# Mutating an antibody Fv against a Tenacibaculum maritimum porin family protein

The target was a porin family protein from Tenacibaculum maritimum, possibly a single domain of it.

Target sequence: MKKTIFTLAILFTSLMNAQDLRFGAKGGLNLADISAEISSSSRSISIDTDGKTSFYIGGFVEFSTKIDRLLVEAGLYYFGNGTKSTSTLVGGDFNGTLSIDQLNLPVLAKYEIIENLYVKGGMYLGYILGAETKDKRGVTTDAKDNFGNFDLGMSIGAEYNLENGLFIDAGYMLGLLNIADEENVTIKNRSLLLGIGYKF

Starting Fv, numbered sequentially along each chain: VH: QVQLVQSGAEVKKPGASVKVSCKASGYTFTLSQIHWVRQAPGQGLEWIGKIVYKSGKTHFNQKFEDRATLTVDRSTSTVYMELSSLRSEDTAVYYCAKAFFQYIVYWGQGTTVTVSS VL: DIQMTQSPSSLSASVGDRVTITCRTSGNVKGVLAWYQQKPGKAPKLLIYNADLLKDAVPSRFSGSGSGTDYTLTISSLQPEDFATYYCQHYKTYPFTFGGGTKVEIK

Predicted starting complex, target first:
Amino acid sequence: MKKTIFTLAILFTSLMNAQDLRFGAKGGLNLADISAEISSSSRSISIDTDGKTSFYIGGFVEFSTKIDRLLVEAGLYYFGNGTKSTSTLVGGDFNGTLSIDQLNLPVLAKYEIIENLYVKGGMYLGYILGAETKDKRGVTTDAKDNFGNFDLGMSIGAEYNLENGLFIDAGYMLGLLNIADEENVTIKNRSLLLGIGYKF
Amino acid sequence: QVQLVQSGAEVKKPGASVKVSCKASGYTFTLSQIHWVRQAPGQGLEWIGKIVYKSGKTHFNQKFEDRATLTVDRSTSTVYMELSSLRSEDTAVYYCAKAFFQYIVYWGQGTTVTVSS
Amino acid sequence: DIQMTQSPSSLSASVGDRVTITCRTSGNVKGVLAWYQQKPGKAPKLLIYNADLLKDAVPSRFSGSGSGTDYTLTISSLQPEDFATYYCQHYKTYPFTFGGGTKVEIK
Repeated sequence: MKKTIFTLAILFTSLMNAQDLRFGAKGGLNLADISAEISSSSRSISIDTDGKTSFYIGGFVEFSTKIDRLLVEAGLYYFGNGTKSTSTLVGGDFNGTLSIDQLNLPVLAKYEIIENLYVKGGMYLGYILGAETKDKRGVTTDAKDNFGNFDLGMSIGAEYNLENGLFIDAGYMLGLLNIADEENVTIKNRSLLLGIGYKF
Repeated sequence: QVQLVQSGAEVKKPGASVKVSCKASGYTFTLSQIHWVRQAPGQGLEWIGKIVYKSGKTHFNQKFEDRATLTVDRSTSTVYMELSSLRSEDTAVYYCAKAFFQYIVYWGQGTTVTVSS
Repeated sequence: DIQMTQSPSSLSASVGDRVTITCRTSGNVKGVLAWYQQKPGKAPKLLIYNADLLKDAVPSRFSGSGSGTDYTLTISSLQPEDFATYYCQHYKTYPFTFGGGTKVEIK
């Protein structure tokens, strides 16, 4: 009885000591695009987009779990989303850049498949801060009313940890929510991410 | 083929209210951002306000903000503009119009509202 | 509010003439301005958006120019169907005010 209680107490204390918080920051390239579709009662038409190069930056916390090699990461990031397009978006002829500024809160499970290499996946919630269009001459028009407030999707990626808290990160964010504030228009975010970060 | 179809002409007395409907039809046309613009006889265009169809968010010219109401009925794909406390100066053709981003692209046929005693 | 002043308020011209209409704004609209054509008894029609971009299917004889507070609509060679009233509108800040209009009449 006493040895069993002592053993359970040591095990419980060990599990608690394995659950640490670690803070970090990361940022990098966001190769941003959208999936865009206009539908009607008789057909749907996909809109061609060229993507755009933007960036992301933010901070995160990383939680240890009681399961070996398994971590949880939750972060808050600015993302520059959008695309370049020559197609008719929302009923007009458009040749320019769509920029969507958003905050993303991804929550990811991370699993160490080999030493220092994690695969990660999970969900993100986004909030759209603003949107604008810029035509080929640089005339900028507010477009926030063409979009809702929220985004939701999945995130997958891989992370390789270097010495001294540095790491490299690659990922893909797949928007699942239609962010367009128009009926018969579907717009979903796509992001290919390449970045670096530091864990304190 | 894109169409905005408005309700028919109205004759009202001073102090009454008028409610004008605007309905979209067409294969790809939606009521995304609907603007309301009026034109008094022999006069220019006057912007009243707009409504974002999906969210119901509105912006008004301050001149009309205390008398104008914009609403959406999603079940019928219809936007309404109601103007209260009518005066003879409110006699005009009232247009609904669909915007692309912030500029107007498609116009309804117009609704004549006559305010007379 | 940004005020829109169009000039002239009316003009007379012949087929083939070059016509220039100006729109002056009380504040900088940074090219966020459109031009509309309206024929009697009809709804307005978009010609130009973002100061100088031609709407799809609008004839190339129409052009827009300008920046800051001064904008111009030009019809390079007036056609019989171009006799109408023309309006500018900004959409930089609320309210999205219109100009007073320019009536183009047959000489």

All structures and effects on binding described here were predicted by computation, not measured.

## Trial 1: heavy-chain S55G and F100Y

Heavy-chain Ser55 grazed target Asp181, while Phe100, in CDR-H3, packed against target Leu89, Val90, Gly92 and Phe94. With S55G and F100Y, the design ranked worse. Gly55 still grazed Asp181, but Tyr100 rested only on target Gly91. Lost hydrophobic packing may have mattered, though so might a more flexible CDR-H2.

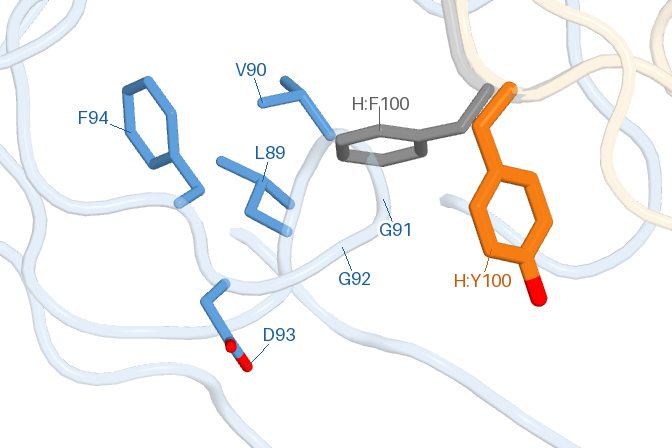
Heavy-chain F100Y beside target Leu89 to Phe94, with the old side chain gray, the new one orange and the target blue. Only one of the repeated predictions is pictured each time, with dashes for its possible hydrogen bonds; only those that persist from model to model count as bonds in the text.

## Trial 2: light-chain V32L

Light-chain Val32, in CDR-L1, sat lightly against target Val139, Thr140 and Thr141. V32L made the modelled interaction far weaker. No reliable binding mode emerged, so the cause was uncertain; a longer hydrophobic side chain perhaps fitted poorly against this largely polar strand.

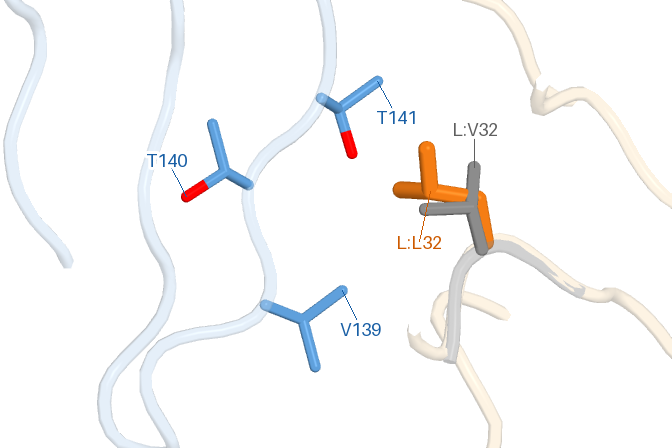
Light-chain V32L, laid onto the earlier design's pose, with target Val139, Thr140 and Thr141.

## Trial 3: heavy-chain Q33P and K54H

Heavy-chain Gln33 hydrogen-bonded to target Asn146, and Lys54 bonded to the backbone of target Ala180 while packing against Asp181. The pair Q33P and K54H ranked far worse, and the Fv could not be placed with confidence. Proline cannot donate a hydrogen bond, and histidine lacks lysine's reach and dependable positive charge, so either could have been responsible.

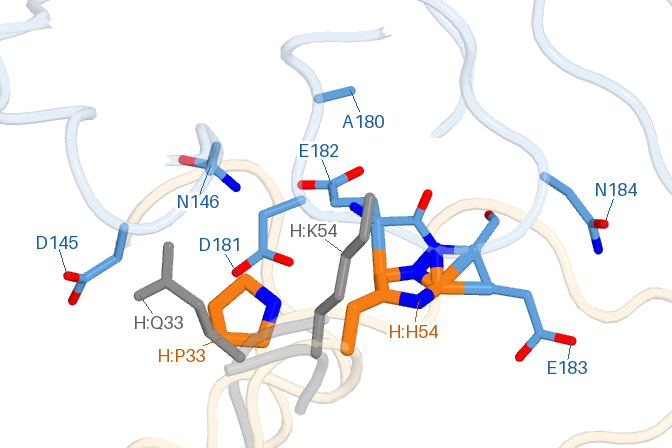
Heavy-chain Q33P and K54H with target Asp145, Asn146 and Ala180 to Asn184.

## Trial 4: heavy-chain T28D and Q33H

Heavy-chain Thr28 brushed target Ser39 and Ser40, and Gln33 held its bond to target Asn146. After T28D and Q33H, the modelled interaction got weaker.

Asp28 hydrogen-bonded to Ser40, and His33 bonded to target Glu182 and the backbones of Asp145 and Asp181. However, heavy-chain Ser32 and Val52 and light-chain Leu53 lost packing, suggesting that the new bonds came at the expense of the surrounding fit.

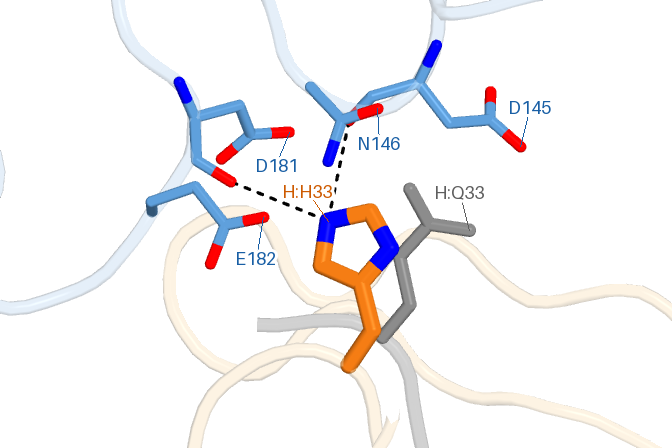
Heavy-chain Q33H with target Asp145, Asn146, Asp181 and Glu182.

## Trial 5: light-chain V32N

V32N placed an amide where light-chain Val32 had skimmed target Val139 to Thr141. The design ranked better and became the running best.

Asn32 hydrogen-bonded to target Thr141 and the backbone of Thr140, although heavy-chain Phe100 slipped off target Leu89. Asparagine is about the size of leucine, so the benefit probably came from satisfying the strand's polar groups.

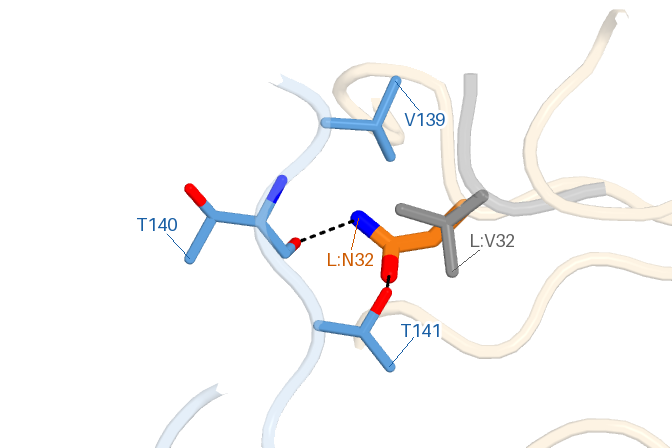
Light-chain V32N with target Val139, Thr140 and Thr141.

## Trial 6: heavy-chain F100Y and light-chain D52A

Heavy-chain Phe100 now lay on target Val90, Gly91 and Gly92, and light-chain Asp52, in CDR-L2, formed a salt bridge with target Arg137. Combining F100Y with D52A strengthened the modelled interaction, and both were carried forward.

Tyr100 packed on the glycines, whose exposed backbone can suit a flat ring. Ala52 gave up the salt bridge but stayed against Arg137, where light-chain Leu53 joined it. Closer packing or less negative charge near an acidic target may have helped. Since F100Y had also appeared in a worse design, neither mutation could take sole credit.

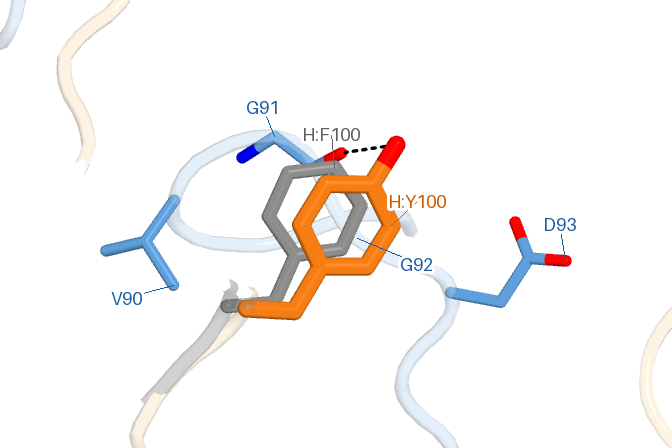
Heavy-chain F100Y with target Val90, Gly91, Gly92 and Asp93.

## Trial 7: heavy-chain Q102R and light-chain N32L

Heavy-chain Gln102, in CDR-H3, packed on target Thr141, while light-chain Asn32 bonded to target Thr140 and Thr141. With Q102R and N32L, the design ranked far worse.

Salt bridges formed from Arg102 to target Asp142 and from light-chain Lys55 to target Asp93. But Leu32 offered only packing, and light-chain Tyr91 lost touch with Thr141. Given the earlier V32L result, leucine was the likelier cause.

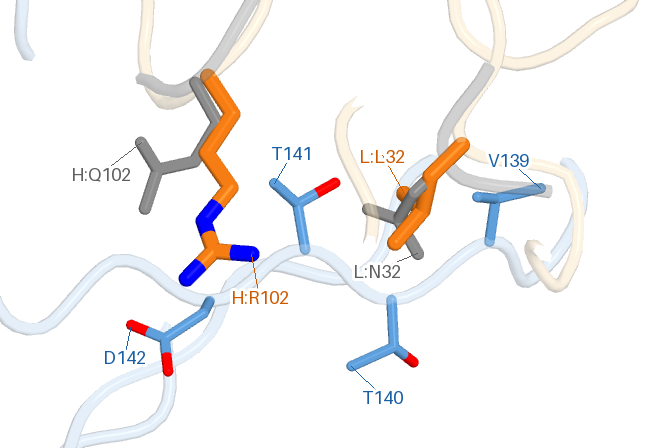
Heavy-chain Q102R and light-chain N32L with target Val139 to Asp142.

## Trial 8: heavy-chain Q102R and light-chain K92R

Heavy-chain Gln102 rested on target Thr141, and light-chain Lys92, in CDR-L3, had no consistent partner. Q102R together with K92R gave a stronger modelled interaction and a new running best.

Arg102 again bridged to target Asp142, this time with light-chain Asn32 in place, whereas Arg92 merely grazed target Thr140. The salt bridge was the more plausible source of the gain, although it was never tested alone.

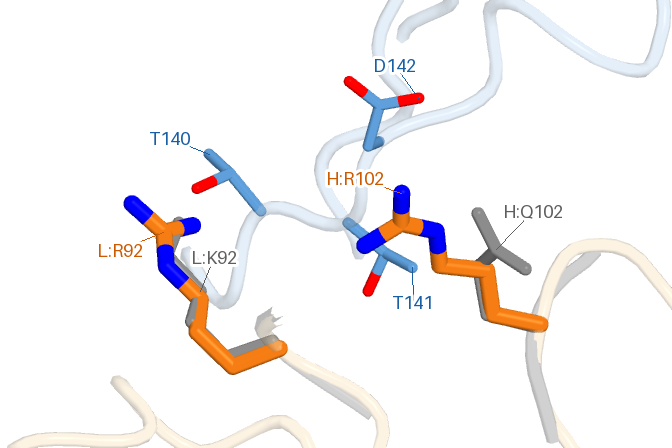
Heavy-chain Q102R and light-chain K92R with target Thr140, Thr141 and Asp142.

## Trial 9: light-chain L53Y and T93D

Light-chain Leu53 packed against target Asp135 and Arg137; Thr93 made no lasting contact. The variant carrying L53Y and T93D ranked worse.

Tyr53 kept only Arg137 and Asp93 found no partner, while heavy-chain Ser32 and Gln33 lost target Glu182 and Asn146, respectively. The bulky ring may have shifted the Fv, or the added negative charge may have been unwelcome.

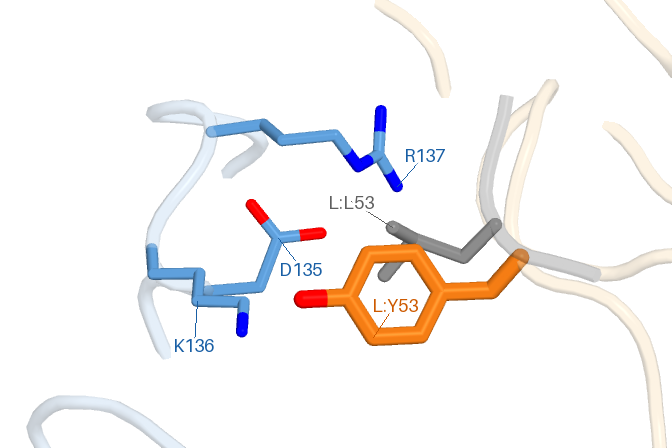
Light-chain L53Y with target Asp135, Lys136 and Arg137.

## Trial 10: heavy-chain V52Y and Y100Q

Heavy-chain Val52 packed against target Asp145 and Asp181, and Tyr100 covered target Gly91 and Gly92, bonding to the Gly91 backbone. Under V52Y and Y100Q, the modelled interaction got far weaker.

Tyr52 bonded to Asp145 but left Asp181, Gln100 bonded to the Gly92 backbone, and heavy-chain Phe101 lost target Asn146. Crowding at position 52 or losing the ring at 100 could explain the drop.

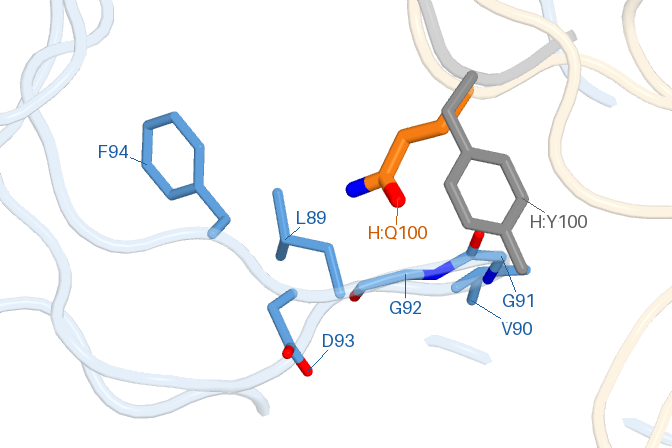
Heavy-chain Y100Q with target Leu89 to Phe94.

## Trial 11: light-chain Y94D

Light-chain Tyr94, in CDR-L3, hydrogen-bonded to target Asp145. Y94D ranked far worse.

Asp94 made no stable contact, and heavy-chain His59 and Gln33 lost their respective bonds to target Asp145 and Asn146. Replacing a long hydrogen-bond donor with a short acid near Asp145 probably unsettled the whole polar network.

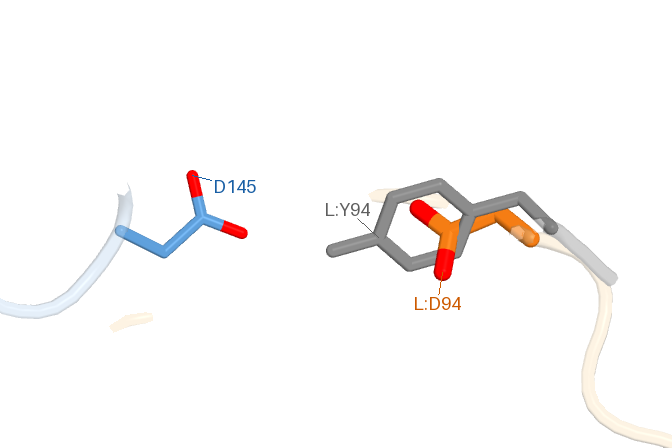
Light-chain Y94D with target Asp145.

## Trial 12: light-chain K30I and Y91R

Light-chain Lys30 brushed target Val139 and Thr140, while Tyr91 packed on target Thr141. K30I and Y91R left the modelled interaction far weaker.

Ile30 remained peripheral and Arg91 had no steady partner. Heavy-chain Arg102 lost its salt bridge and Gln33 its hydrogen bond, hinting that the Tyr91 ring had supported neighbouring loops.

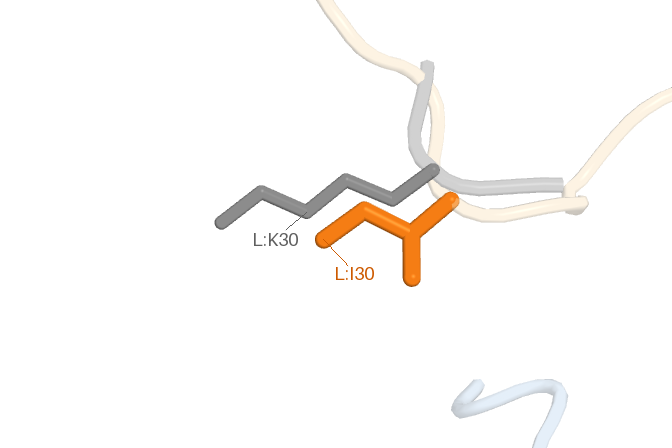
Light-chain K30I, with no target residue close enough to be drawn.

## Trial 13: light-chain L53Y and K55A

Light-chain Leu53 lay against target Asp135 and Arg137, and Lys55 had no regular contact. With L53Y and K55A, the design ranked worse.

Tyr53 kept that packing and bonded to the backbones of target Lys136 and Arg137, and light-chain Asp56 moved away from the like-charged target Asp93. These contacts did not explain the decline, though both Tyr53 variants had also made the Fv more negative.

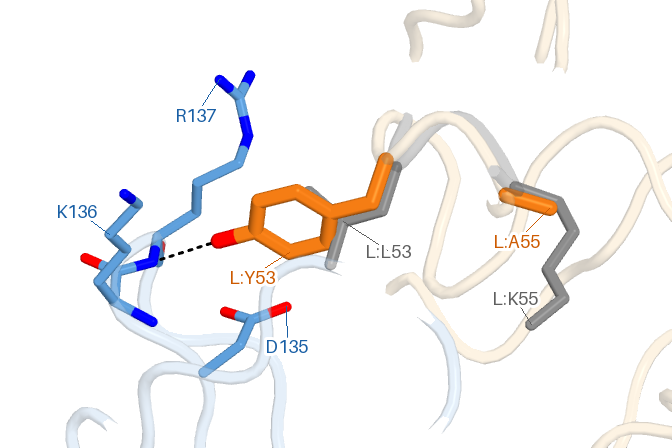
Light-chain L53Y and K55A with target Asp135, Lys136 and Arg137.

## Trial 14: heavy-chain Y27M and F29D

In CDR-H1, heavy-chain Tyr27 no longer had a steady contact, and Phe29 just reached target Asn184. Y27M and F29D left the ranking essentially unchanged, and the running best stood. Neither new residue engaged the target consistently, suggesting that these positions contributed little directly.

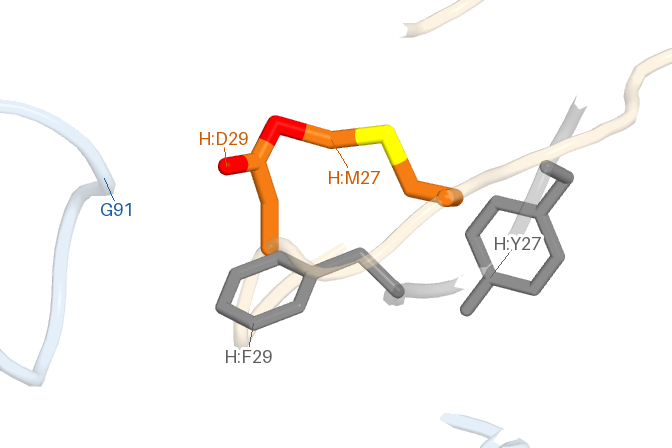
Heavy-chain Y27M and F29D, with the old binder laid onto the new pose, and target Gly91.

## Trial 15: heavy-chain L31N and light-chain Y91N

Heavy-chain Leu31 grazed target Glu183, and light-chain Tyr91 rested on target Thr141. L31N with Y91N ranked far worse, yielding no trustworthy pose. As in trial 12, suspicion fell on the missing Tyr91 ring, but the paired mutations left that unproven.

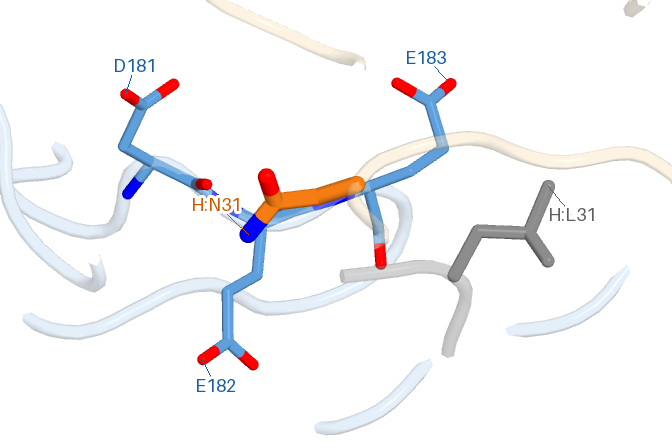
Heavy-chain L31N, laid onto the earlier design's pose, with target Asp181, Glu182 and Glu183.

## The final design

The best design came from trial 8 and carried heavy-chain F100Y and Q102R with light-chain V32N, D52A and K92R. It ranked far better than the start and had a confidently predicted interface.

Final Fv: VH: QVQLVQSGAEVKKPGASVKVSCKASGYTFTLSQIHWVRQAPGQGLEWIGKIVYKSGKTHFNQKFEDRATLTVDRSTSTVYMELSSLRSEDTAVYYCAKAYFRYIVYWGQGTTVTVSS VL: DIQMTQSPSSLSASVGDRVTITCRTSGNVKGNLAWYQQKPGKAPKLLIYNAALLKDAVPSRFSGSGSGTDYTLTISSLQPEDFATYYCQHYRTYPFTFGGGTKVEIK

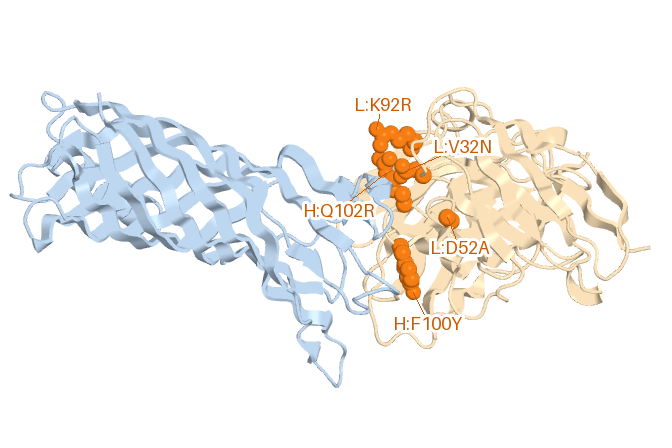
The final complex, with the target pale blue, the binder pale orange and the side chains that differ from the start as orange spheres.

## What this target wants

The predictions favored donors and positive charges around target Asp145: heavy-chain Lys50, Lys57 and His59 and light-chain Tyr94, with heavy-chain Gln33 bonding to neighbouring Asn146. Along target Thr140 to Asp142, they favored a small amide at light-chain 32 and, less certainly, a ring at light-chain 91 and arginine at heavy-chain 102.

The best design also kept aromatics at heavy-chain 100 and 101, over target Gly91 and Phe94, and heavy-chain Lys54 and Ser55 against target Asp181. Light-chain Ala52 and Leu53 packed on target Arg137 without needing a salt bridge.

The clearest changes to avoid were leucine at light-chain 32 and aspartate at light-chain 94. Replacing heavy-chain Gln33 or light-chain Tyr91, or putting tyrosine at heavy-chain 52 or light-chain 53, was also disfavored, though only tested in pairs. Extra hydrogen bonds did not reliably strengthen the modelled interaction, and every substantial setback with a usable pose also lost contacts beyond the mutated sites.